Interviewer: The target is a SWIM zinc finger family protein from Selenomonadaceae.

Target sequence: MRKVYQVTGSHGTPYEVVLTDEDGVLRAHCTCPAGSFGTLCKHVLRIIGENQEAYQALKQHGLSDYYDQFLTKNAEAEKLKREAAIYKKNLARKLLG

Starting nanobody, numbered sequentially along the chain: QVQLVESGGGLVQAGGSLRLSCAASGFTSSIKIMGWYRQAPGKEREFVAAINLFIGATYYADSVKGRFTISRDNAKNTVYLQMNSLKPEDTAVYYCAVATRFGFLGEGDFDYWGQGTQVTVSS

A model of the two together, with the target as the first chain:
């Protein structure tokens, strides 16, 4: 199986996300700069969340839990990052005064 | 015009249950994700739960997993949060949130927010 999705980058640049399932191995690639360096980019992650067929492919290969956990942990990490910034700001007020 | 209306908040004893509802109306773009955040006094707003309306996947913060369940009513553009085994730590204002574009469940990935409904859990 090979599926190609068209995506638009932040500056309007067109990219492609390609999903392949060959010999029971699911692979993803994006033509954006991050994808070209072998990074799992936001475009691939977005395609998975927006396409039932793509998400089901992950599920069929036992990979959807990794995707779901990434989203959940990303949401929780955002809060922790804001909390850390508050402590840093409070420390700065004391040390740099 | 876009509206998000939360209901179902209130006062409940520890160990009890509440069911929150969020009804969405007036959207011209398709709703991709609906979810719940909460904010206790003096704390940062935190993710609670979300549902992807396109793929059906549900997501839960670790602090609520196993106790809270998010679900939807496809006929009414409504999502629910069933909250069981409530603890005093669950006391917060609960906000319904909607994303019209897919994101990564960060606060900034949600473009519309409800007014909030108070949940108070007494010991």
């Amino acid at each position: 199986m090979r599926k190609v999705y068209q995506v638009t980058g932040s500056h309007g640049t067109p990219y492609e996300v390609v999903l392949t399932d060959e010999d029971g191995v699911l692979r993803a690639h994006c033509t954006c700069p991050a994808g070209s360096f072998g990074t799992l980019c936001k475009h691939v992650l977005r395609i998975i969340g927006e396409n039932q067929e793509a998400y089901q492919a992950l599920k069929q290969h036992g990979l959807s839990d990794y995707y779901d956990q990434f989203l959940t942990k990303n949401a929780e990490a955002e809060k922790l990052k804001r909390e850390a910034a508050i402590y840093k700001k409070n420390l700065a007020r004391k040390l740099l005064g | 015009q876009v509206q998000l209306v939360e209901s179902g908040g209130g006062l409940v004893q520890a160990g009890g249950s509440l069911r929150l509802s969020c009804a969405a109306s007036g959207f011209t773009s398709s709703i991709k994700i609906m979810g719940w955040y909460r904010q206790a006094p003096g704390k940062e707003r935190e993710f609670v739960a979300a549902i992807n309306l396109f793929i059906g996947a549900t997501y839960y913060a670790d602090s609520v997993k196993g106790r809270f369940t998010i679900s939807r009513d496809n006929a009414k553009n409504t999502v629910y949060l069933q909250m069981n085994s409530l603890k005093p730590e669950d006391t917060a204002v609960y906000y319904c949130a909607v994303a019209t574009r897919f994101g990564f469940l960060g606060e900034g990935d949600f473009d519309y927010w409800g007014q909030g409904t108070q949940v108070t859990v007494s010991s």

Designer: Every structure and binding effect here is computed rather than measured.

Interviewer: What does G103S, in the binder's CDR3, do?

Designer: The calculation favors it, making this mutant the current lead. Serine, like glycine, only grazes target Leu71. Nearby, binder Phe102 gains packing on target Leu45 and binder Leu105 on target Ala75, while binder Glu107 loses its backbone hydrogen bond to target Glu78. Serine is less flexible than glycine, so it may steady the loop.

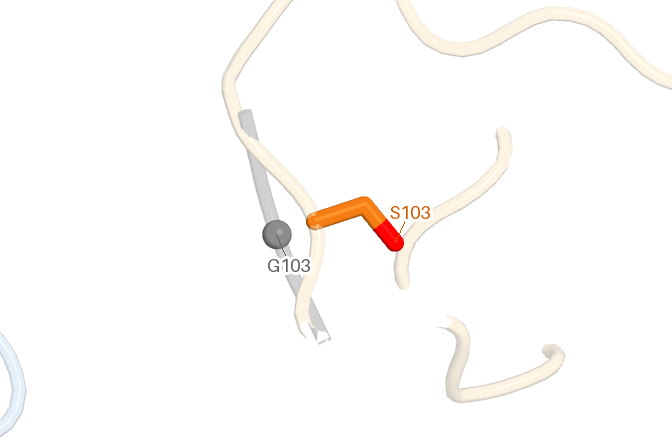
G103S, with the old side chain gray and the new one orange; target residues, blue in these close-ups, are too distant to appear here. In every panel, a dashed line is a polar contact in that particular model; some don't hold up in repeat predictions, and the text doesn't count them.

Interviewer: With Ser103 in place, what about I55E in CDR2?

Designer: It is strongly disfavored. Binder Ile55 lies against target Gly49 and Tyr55, and with glutamate the complex has no reliable predicted arrangement. A charge is probably costly to bury on that largely nonpolar patch.

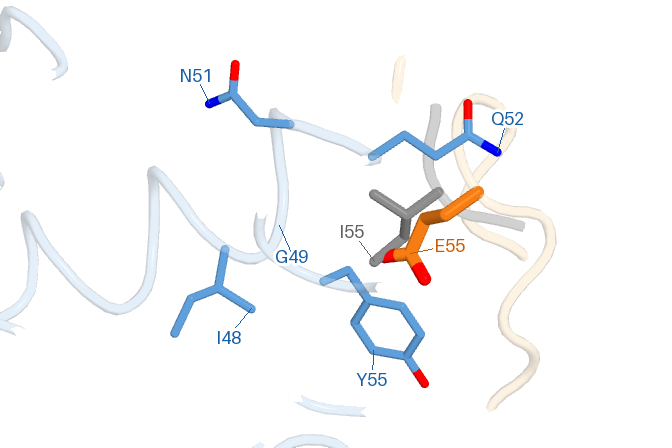
I55E beside target Gly49, Gln52 and Tyr55.

Interviewer: And I55S, with L105F and E107D in CDR3?

Designer: The calculation disfavors these heavily, and cannot place the binder with confidence. In the current lead, Ile55 covers target Gly49 and Tyr55, Leu105 rests on target Leu71 and Ala75, and Glu107 forms a salt bridge with target Arg82. Serine offers less nonpolar surface, phenylalanine needs more room and aspartate has less reach, so any could contribute.

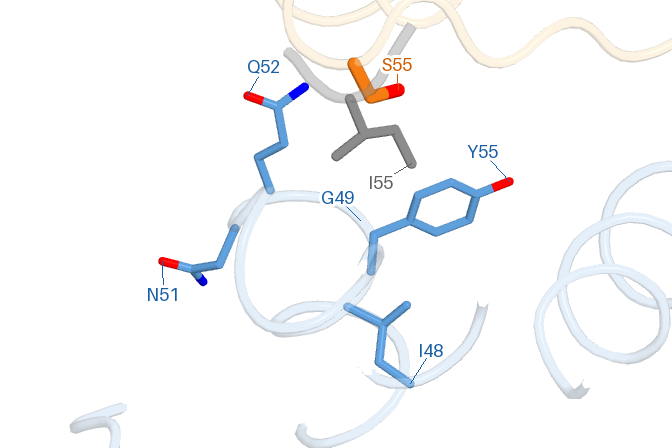
I55S near target Ile48, Gly49 and Tyr55.

Interviewer: How does Y59R fare, in CDR2?

Designer: It is strongly disfavored. Binder Tyr59 packs against target Asp68 and Leu71, whereas the arginine mutant has no dependable binding geometry. Arginine could in principle pair with the aspartate, but the flat ring seems to matter more.

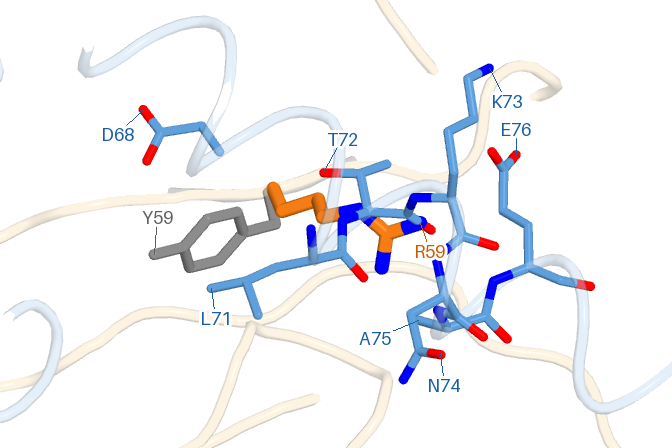
Y59R with target Asp68, Leu71 and Thr72.

Interviewer: Take Y59N together with F102H and F104E in CDR3.

Designer: That mutant is disfavored by a wide margin, and its placement is uncertain. Besides Tyr59, it gives up Phe102, which lies across target Leu45, Arg46, Gly49 and Glu50, and Phe104, which contacts target Lys42, Leu45 and Leu71. More polar replacements presumably cover these surfaces poorly, though their effects cannot be separated.

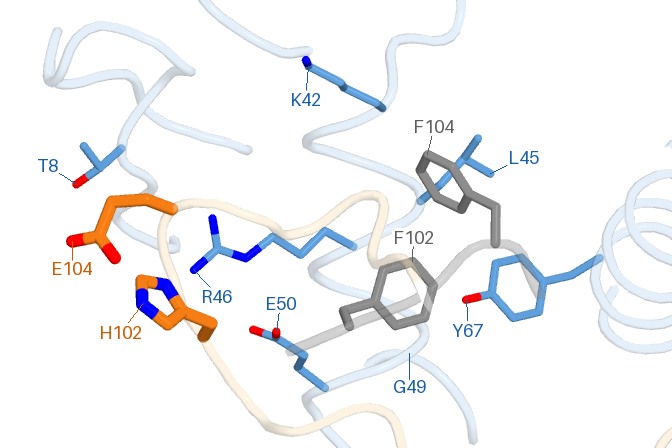
F102H and F104E near target Lys42, Leu45, Arg46 and Glu50.

Interviewer: What about F102L, F104L and G106D, all in CDR3?

Designer: They are disfavored. Leu104 keeps the old packing and the backbone hydrogen bond to target Asn74, but Leu102 holds only target Arg46 and Glu50, losing Leu45 and Gly49. Where glycine made scant contact, Asp106 hydrogen-bonds to Asn74 but sits near the like charge of target Glu78. Reduced packing and repulsion are both plausible costs.

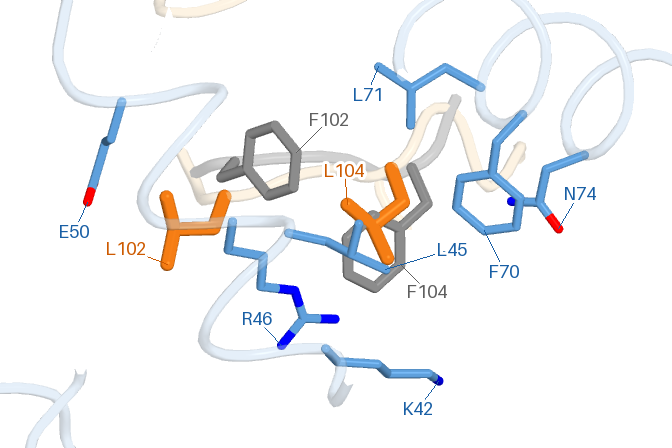
F104L and F102L with target Leu45, Arg46, Glu50 and Leu71.

Interviewer: What happens with F104R alone?

Designer: The calculation strongly disfavors it. The phenylalanine's contacts give way to a complex with no trustworthy orientation. A positive charge is likely unwelcome against target Leu45 and Leu71, especially beside target Lys42.

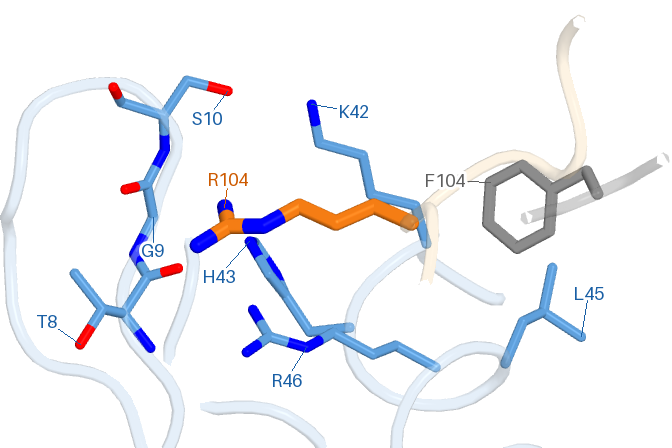
F104R near target Lys42, Leu45 and Arg46.

Interviewer: How about N52L and F54I in CDR2, plus F104M?

Designer: This combination is favored and becomes the current lead. Leu52 gives up asparagine's hydrogen bond to the backbone of target Gly49 and only brushes the surface. Ile54 packs on target Glu50, which phenylalanine hardly reached. Met104 trades target Lys42 for Phe70, keeping Leu45, Leu71 and the backbone bond to Asn74. Binder Tyr59 also gains a hydrogen bond to target Asp68. Flexible methionine may fit the nonpolar patch better, but this mutant cannot apportion the credit.

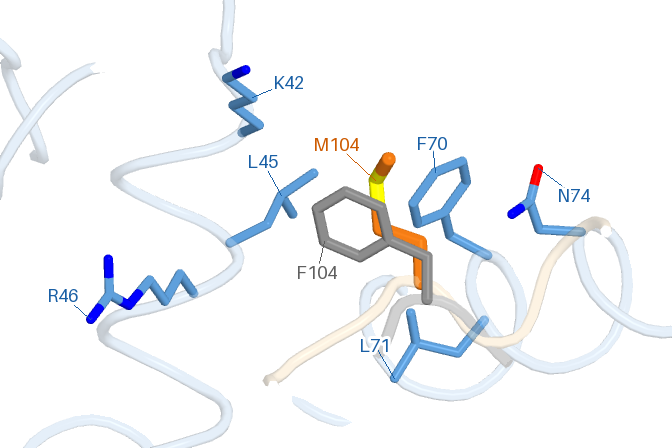
F104M with target Leu45, Phe70, Leu71 and Asn74.

Interviewer: On that background, what do A57K, Y59R and G106L do?

Designer: They are heavily disfavored, with no convincing placement of the binder. In the current lead, CDR2's Ala57 touches target Tyr55, Tyr59 bonds to target Asp68, and Gly106 skims target Asn74 and Glu78. Lysine and leucine add bulk that may not fit, but Y59R was already damaging alone and could suffice.

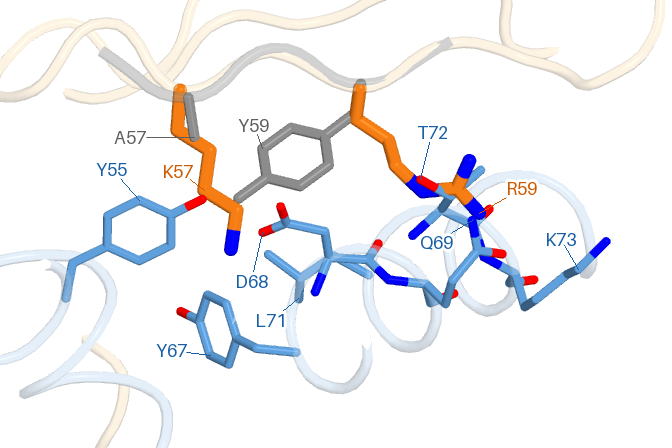
Y59R and A57K near target Tyr55, Asp68 and Leu71.

Interviewer: And Y59M, F102W and L105V?

Designer: The calculation disfavors them. Trp102 and Val105 keep their predecessors' partners. Met59 packs on target Leu71 and Thr72 but loses Asp68, having no hydroxyl to bond with it, and binder Met104 slips off target Leu45. Those losses could explain the result, though no swap is isolated.

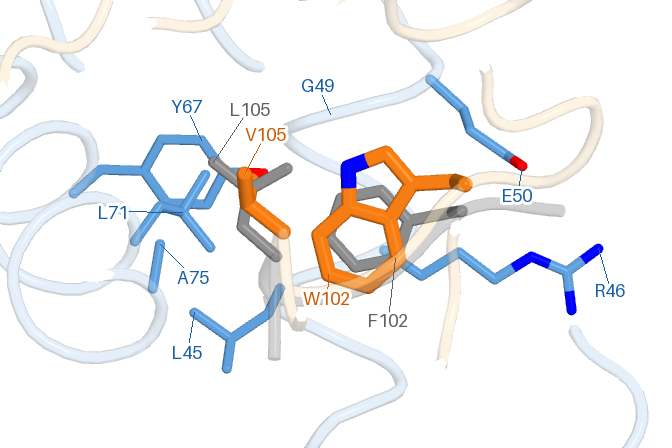
F102W and L105V with target Leu45, Arg46, Leu71 and Ala75.

Interviewer: What does the charge reversal R101E do in CDR3?

Designer: It is neither favored nor disfavored, so the current lead keeps Arg101. Neither side chain contacts the target consistently here. Binder Lys32 gains a salt bridge to target Glu50, without a clear overall benefit.

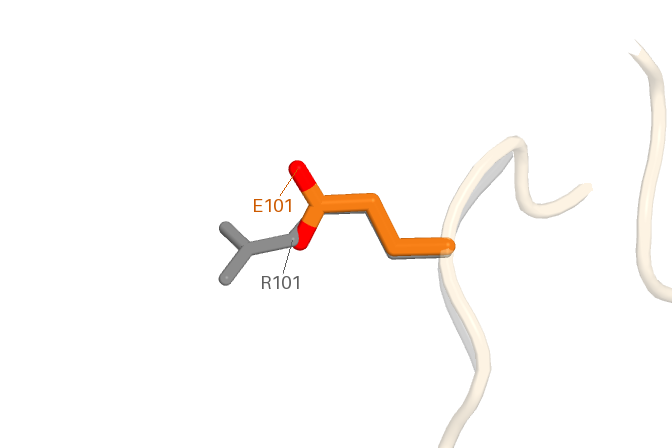
R101E, with no target residue close enough to draw.

Interviewer: What about I33V, in CDR1?

Designer: The calculation favors it, and Val33 joins the current lead. Neither residue has a steady target contact. Binder Lys32 now packs on target Glu50 and binder Leu52 on target Gly49, while binder Arg101 approaches the like-charged target Arg46. Binder Ala57, Met104 and Leu105 lose target Tyr55, Leu71 and Ala75, respectively. The smaller side chain may let the loops resettle, but these mixed changes don't explain the gain.

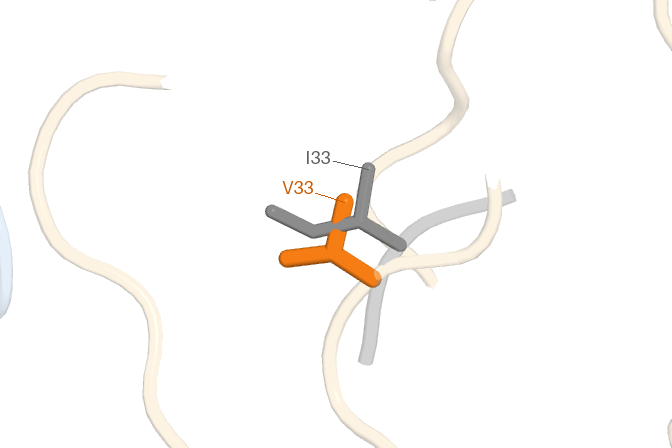
I33V, with no target residue within drawing range.

Interviewer: Suppose M104F restores the original phenylalanine.

Designer: That is strongly disfavored. The ring keeps methionine's contacts with target Leu45, Phe70 and Asn74, and adds Lys42 and Leu71. However, binder Lys32 and Leu52 lose their packing on target Glu50 and Gly49, and Arg101 moves away from target Arg46. The rigid ring may shift the whole binder, so extra local contact need not mean a better fit.

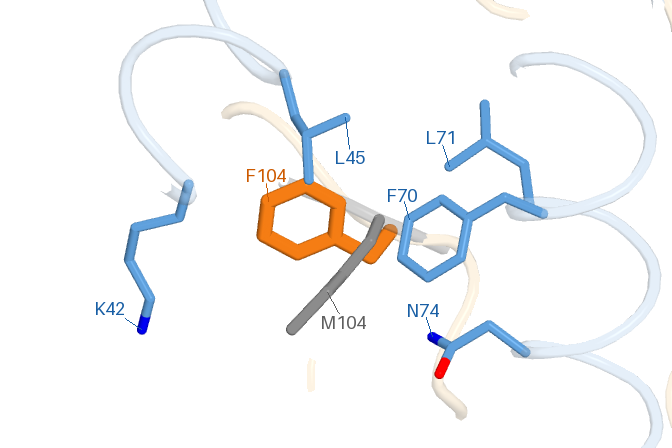
M104F with target Lys42, Leu45, Phe70 and Leu71.

Interviewer: How do Y59R, L105I and G106L fare together?

Designer: They are disfavored by a large margin. Arg59 rests on target Thr72 instead of Asp68 and Leu71. Ile105 also leaves Leu71 and merely grazes target Ala75, although Leu106 gains a backbone hydrogen bond to target Asn74. Binder Lys32 loses target Glu50, and framework Glu44 loses its salt bridge to target Arg82. The disruption appears to spread across the interface.

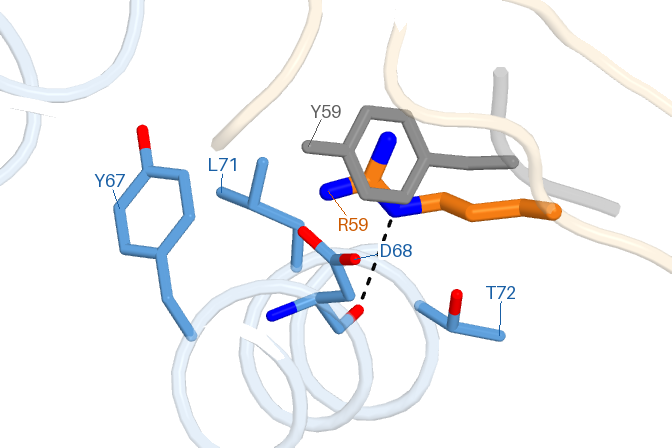
Y59R beside target Asp68, Leu71 and Thr72.

Interviewer: What of I54K, Y59E and E107S?

Designer: The calculation strongly disfavors the set and finds no reliable way to seat it. Lys54 replaces the isoleucine packed on target Glu50, and Glu59 would bring a negative charge toward target Asp68. Ser107 removes a like charge near target Glu78, but cannot form the salt bridge to target Arg82. Several causes are possible.

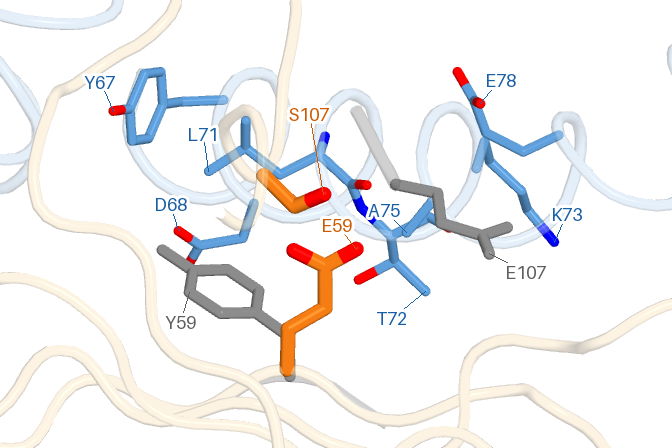
Y59E and E107S near target Asp68, Leu71 and Glu78.

Interviewer: And Y59P, F102L and S103E?

Designer: This mutant is disfavored. Glu103 makes a salt bridge to target Arg46, which serine only skimmed. Leu102 keeps the backbone hydrogen bonds to target Arg46 and Glu50 but loses Leu45 and Leu71. Pro59 exchanges target Asp68 and Leu71 for Thr72, and binder Leu52 leaves target Gly49. The new charge pair apparently cannot offset the lost packing.

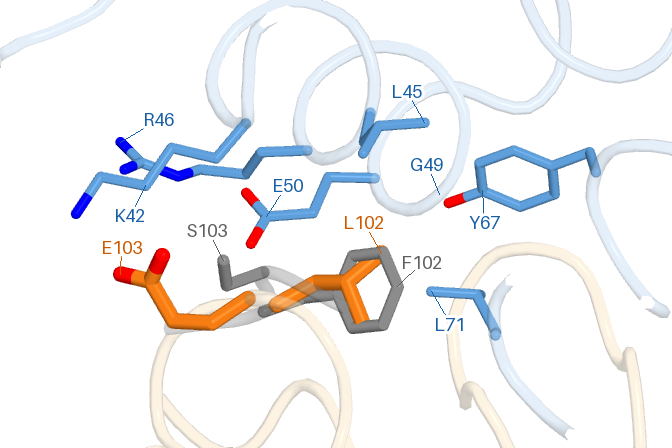
F102L and S103E with target Leu45, Arg46 and Glu50.

Interviewer: What does I55F do?

Designer: It is heavily disfavored. Phenylalanine keeps isoleucine's contacts with target Gly49 and Tyr55 and adds Gln52, so the contacts don't explain the drop. Since glutamate also fares poorly, the site may need isoleucine's size and branched shape as well as its nonpolar character.

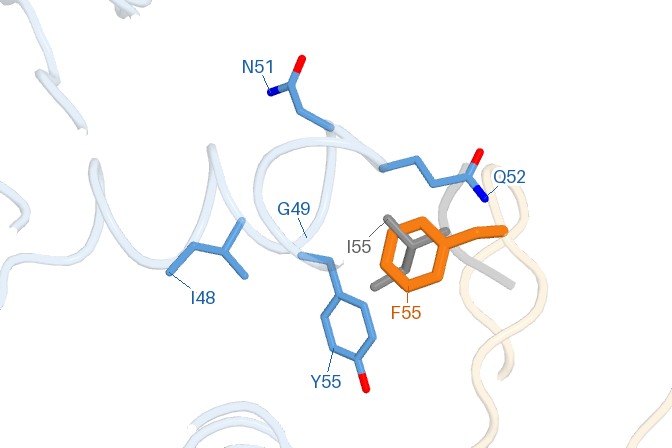
I55F beside target Gly49, Gln52 and Tyr55.

Interviewer: How about L52F, Y59N and S103H?

Designer: The calculation disfavors them strongly, leaving the binding geometry unresolved. Phenylalanine may crowd target Gly49, where Leu52 sits, and histidine may crowd the space near target Leu45 and Arg46. Asparagine lacks the ring that Tyr59 lays on target Asp68 and Leu71. Their separate contributions are unknown.

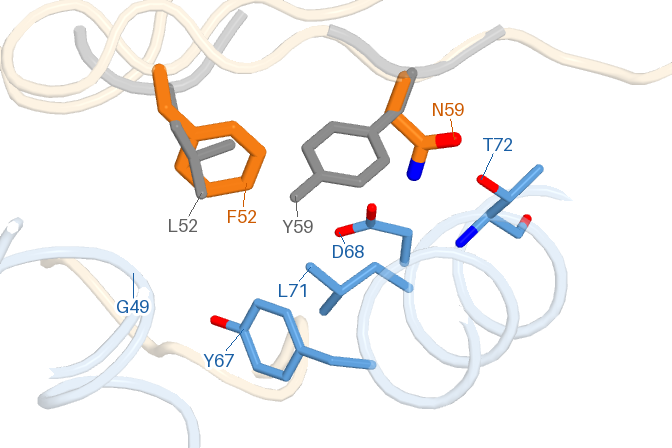
Y59N and L52F near target Gly49, Asp68 and Leu71.

Interviewer: Which design comes out best overall?

Designer: The one carrying I33V, N52L, F54I, G103S and F104M. It is strongly favored over the start, with a confidently predicted interface.

Final sequence: QVQLVESGGGLVQAGGSLRLSCAASGFTSSIKVMGWYRQAPGKEREFVAAILLIIGATYYADSVKGRFTISRDNAKNTVYLQMNSLKPEDTAVYYCAVATRFSMLGEGDFDYWGQGTQVTVSS

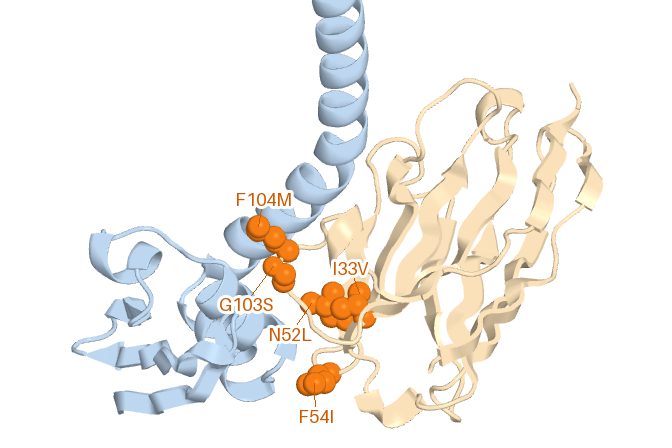
The final complex, with the target pale blue, the binder pale orange and the side chains changed from the start as orange spheres.

Interviewer: What does this target want from a binder?

Designer: The predictions favor well-fitted nonpolar side chains on its helices, around target Leu45, Gly49, Tyr55, Phe70 and Leu71. On the binder, that means branched Ile55, aromatic Phe102, flexible Met104, Leu105, and Tyr59 with both ring and hydroxyl at target Asp68. Support is firmest at 55, 59 and 104, where single swaps were tested. Leu52 and Ile54 are favored as part of a group, and Val33 and Ser103 seem to help indirectly.

The modelled interface also keeps salt bridges from binder Glu44 and Glu107 to target Arg82, binder Glu46 to target Lys79, and binder Asp62 to target Lys73. The predictions argue against charges at binder positions 55, 59 and 104, against giving up Tyr59, and against phenylalanine at 55 or 104, even when it touches more of the target.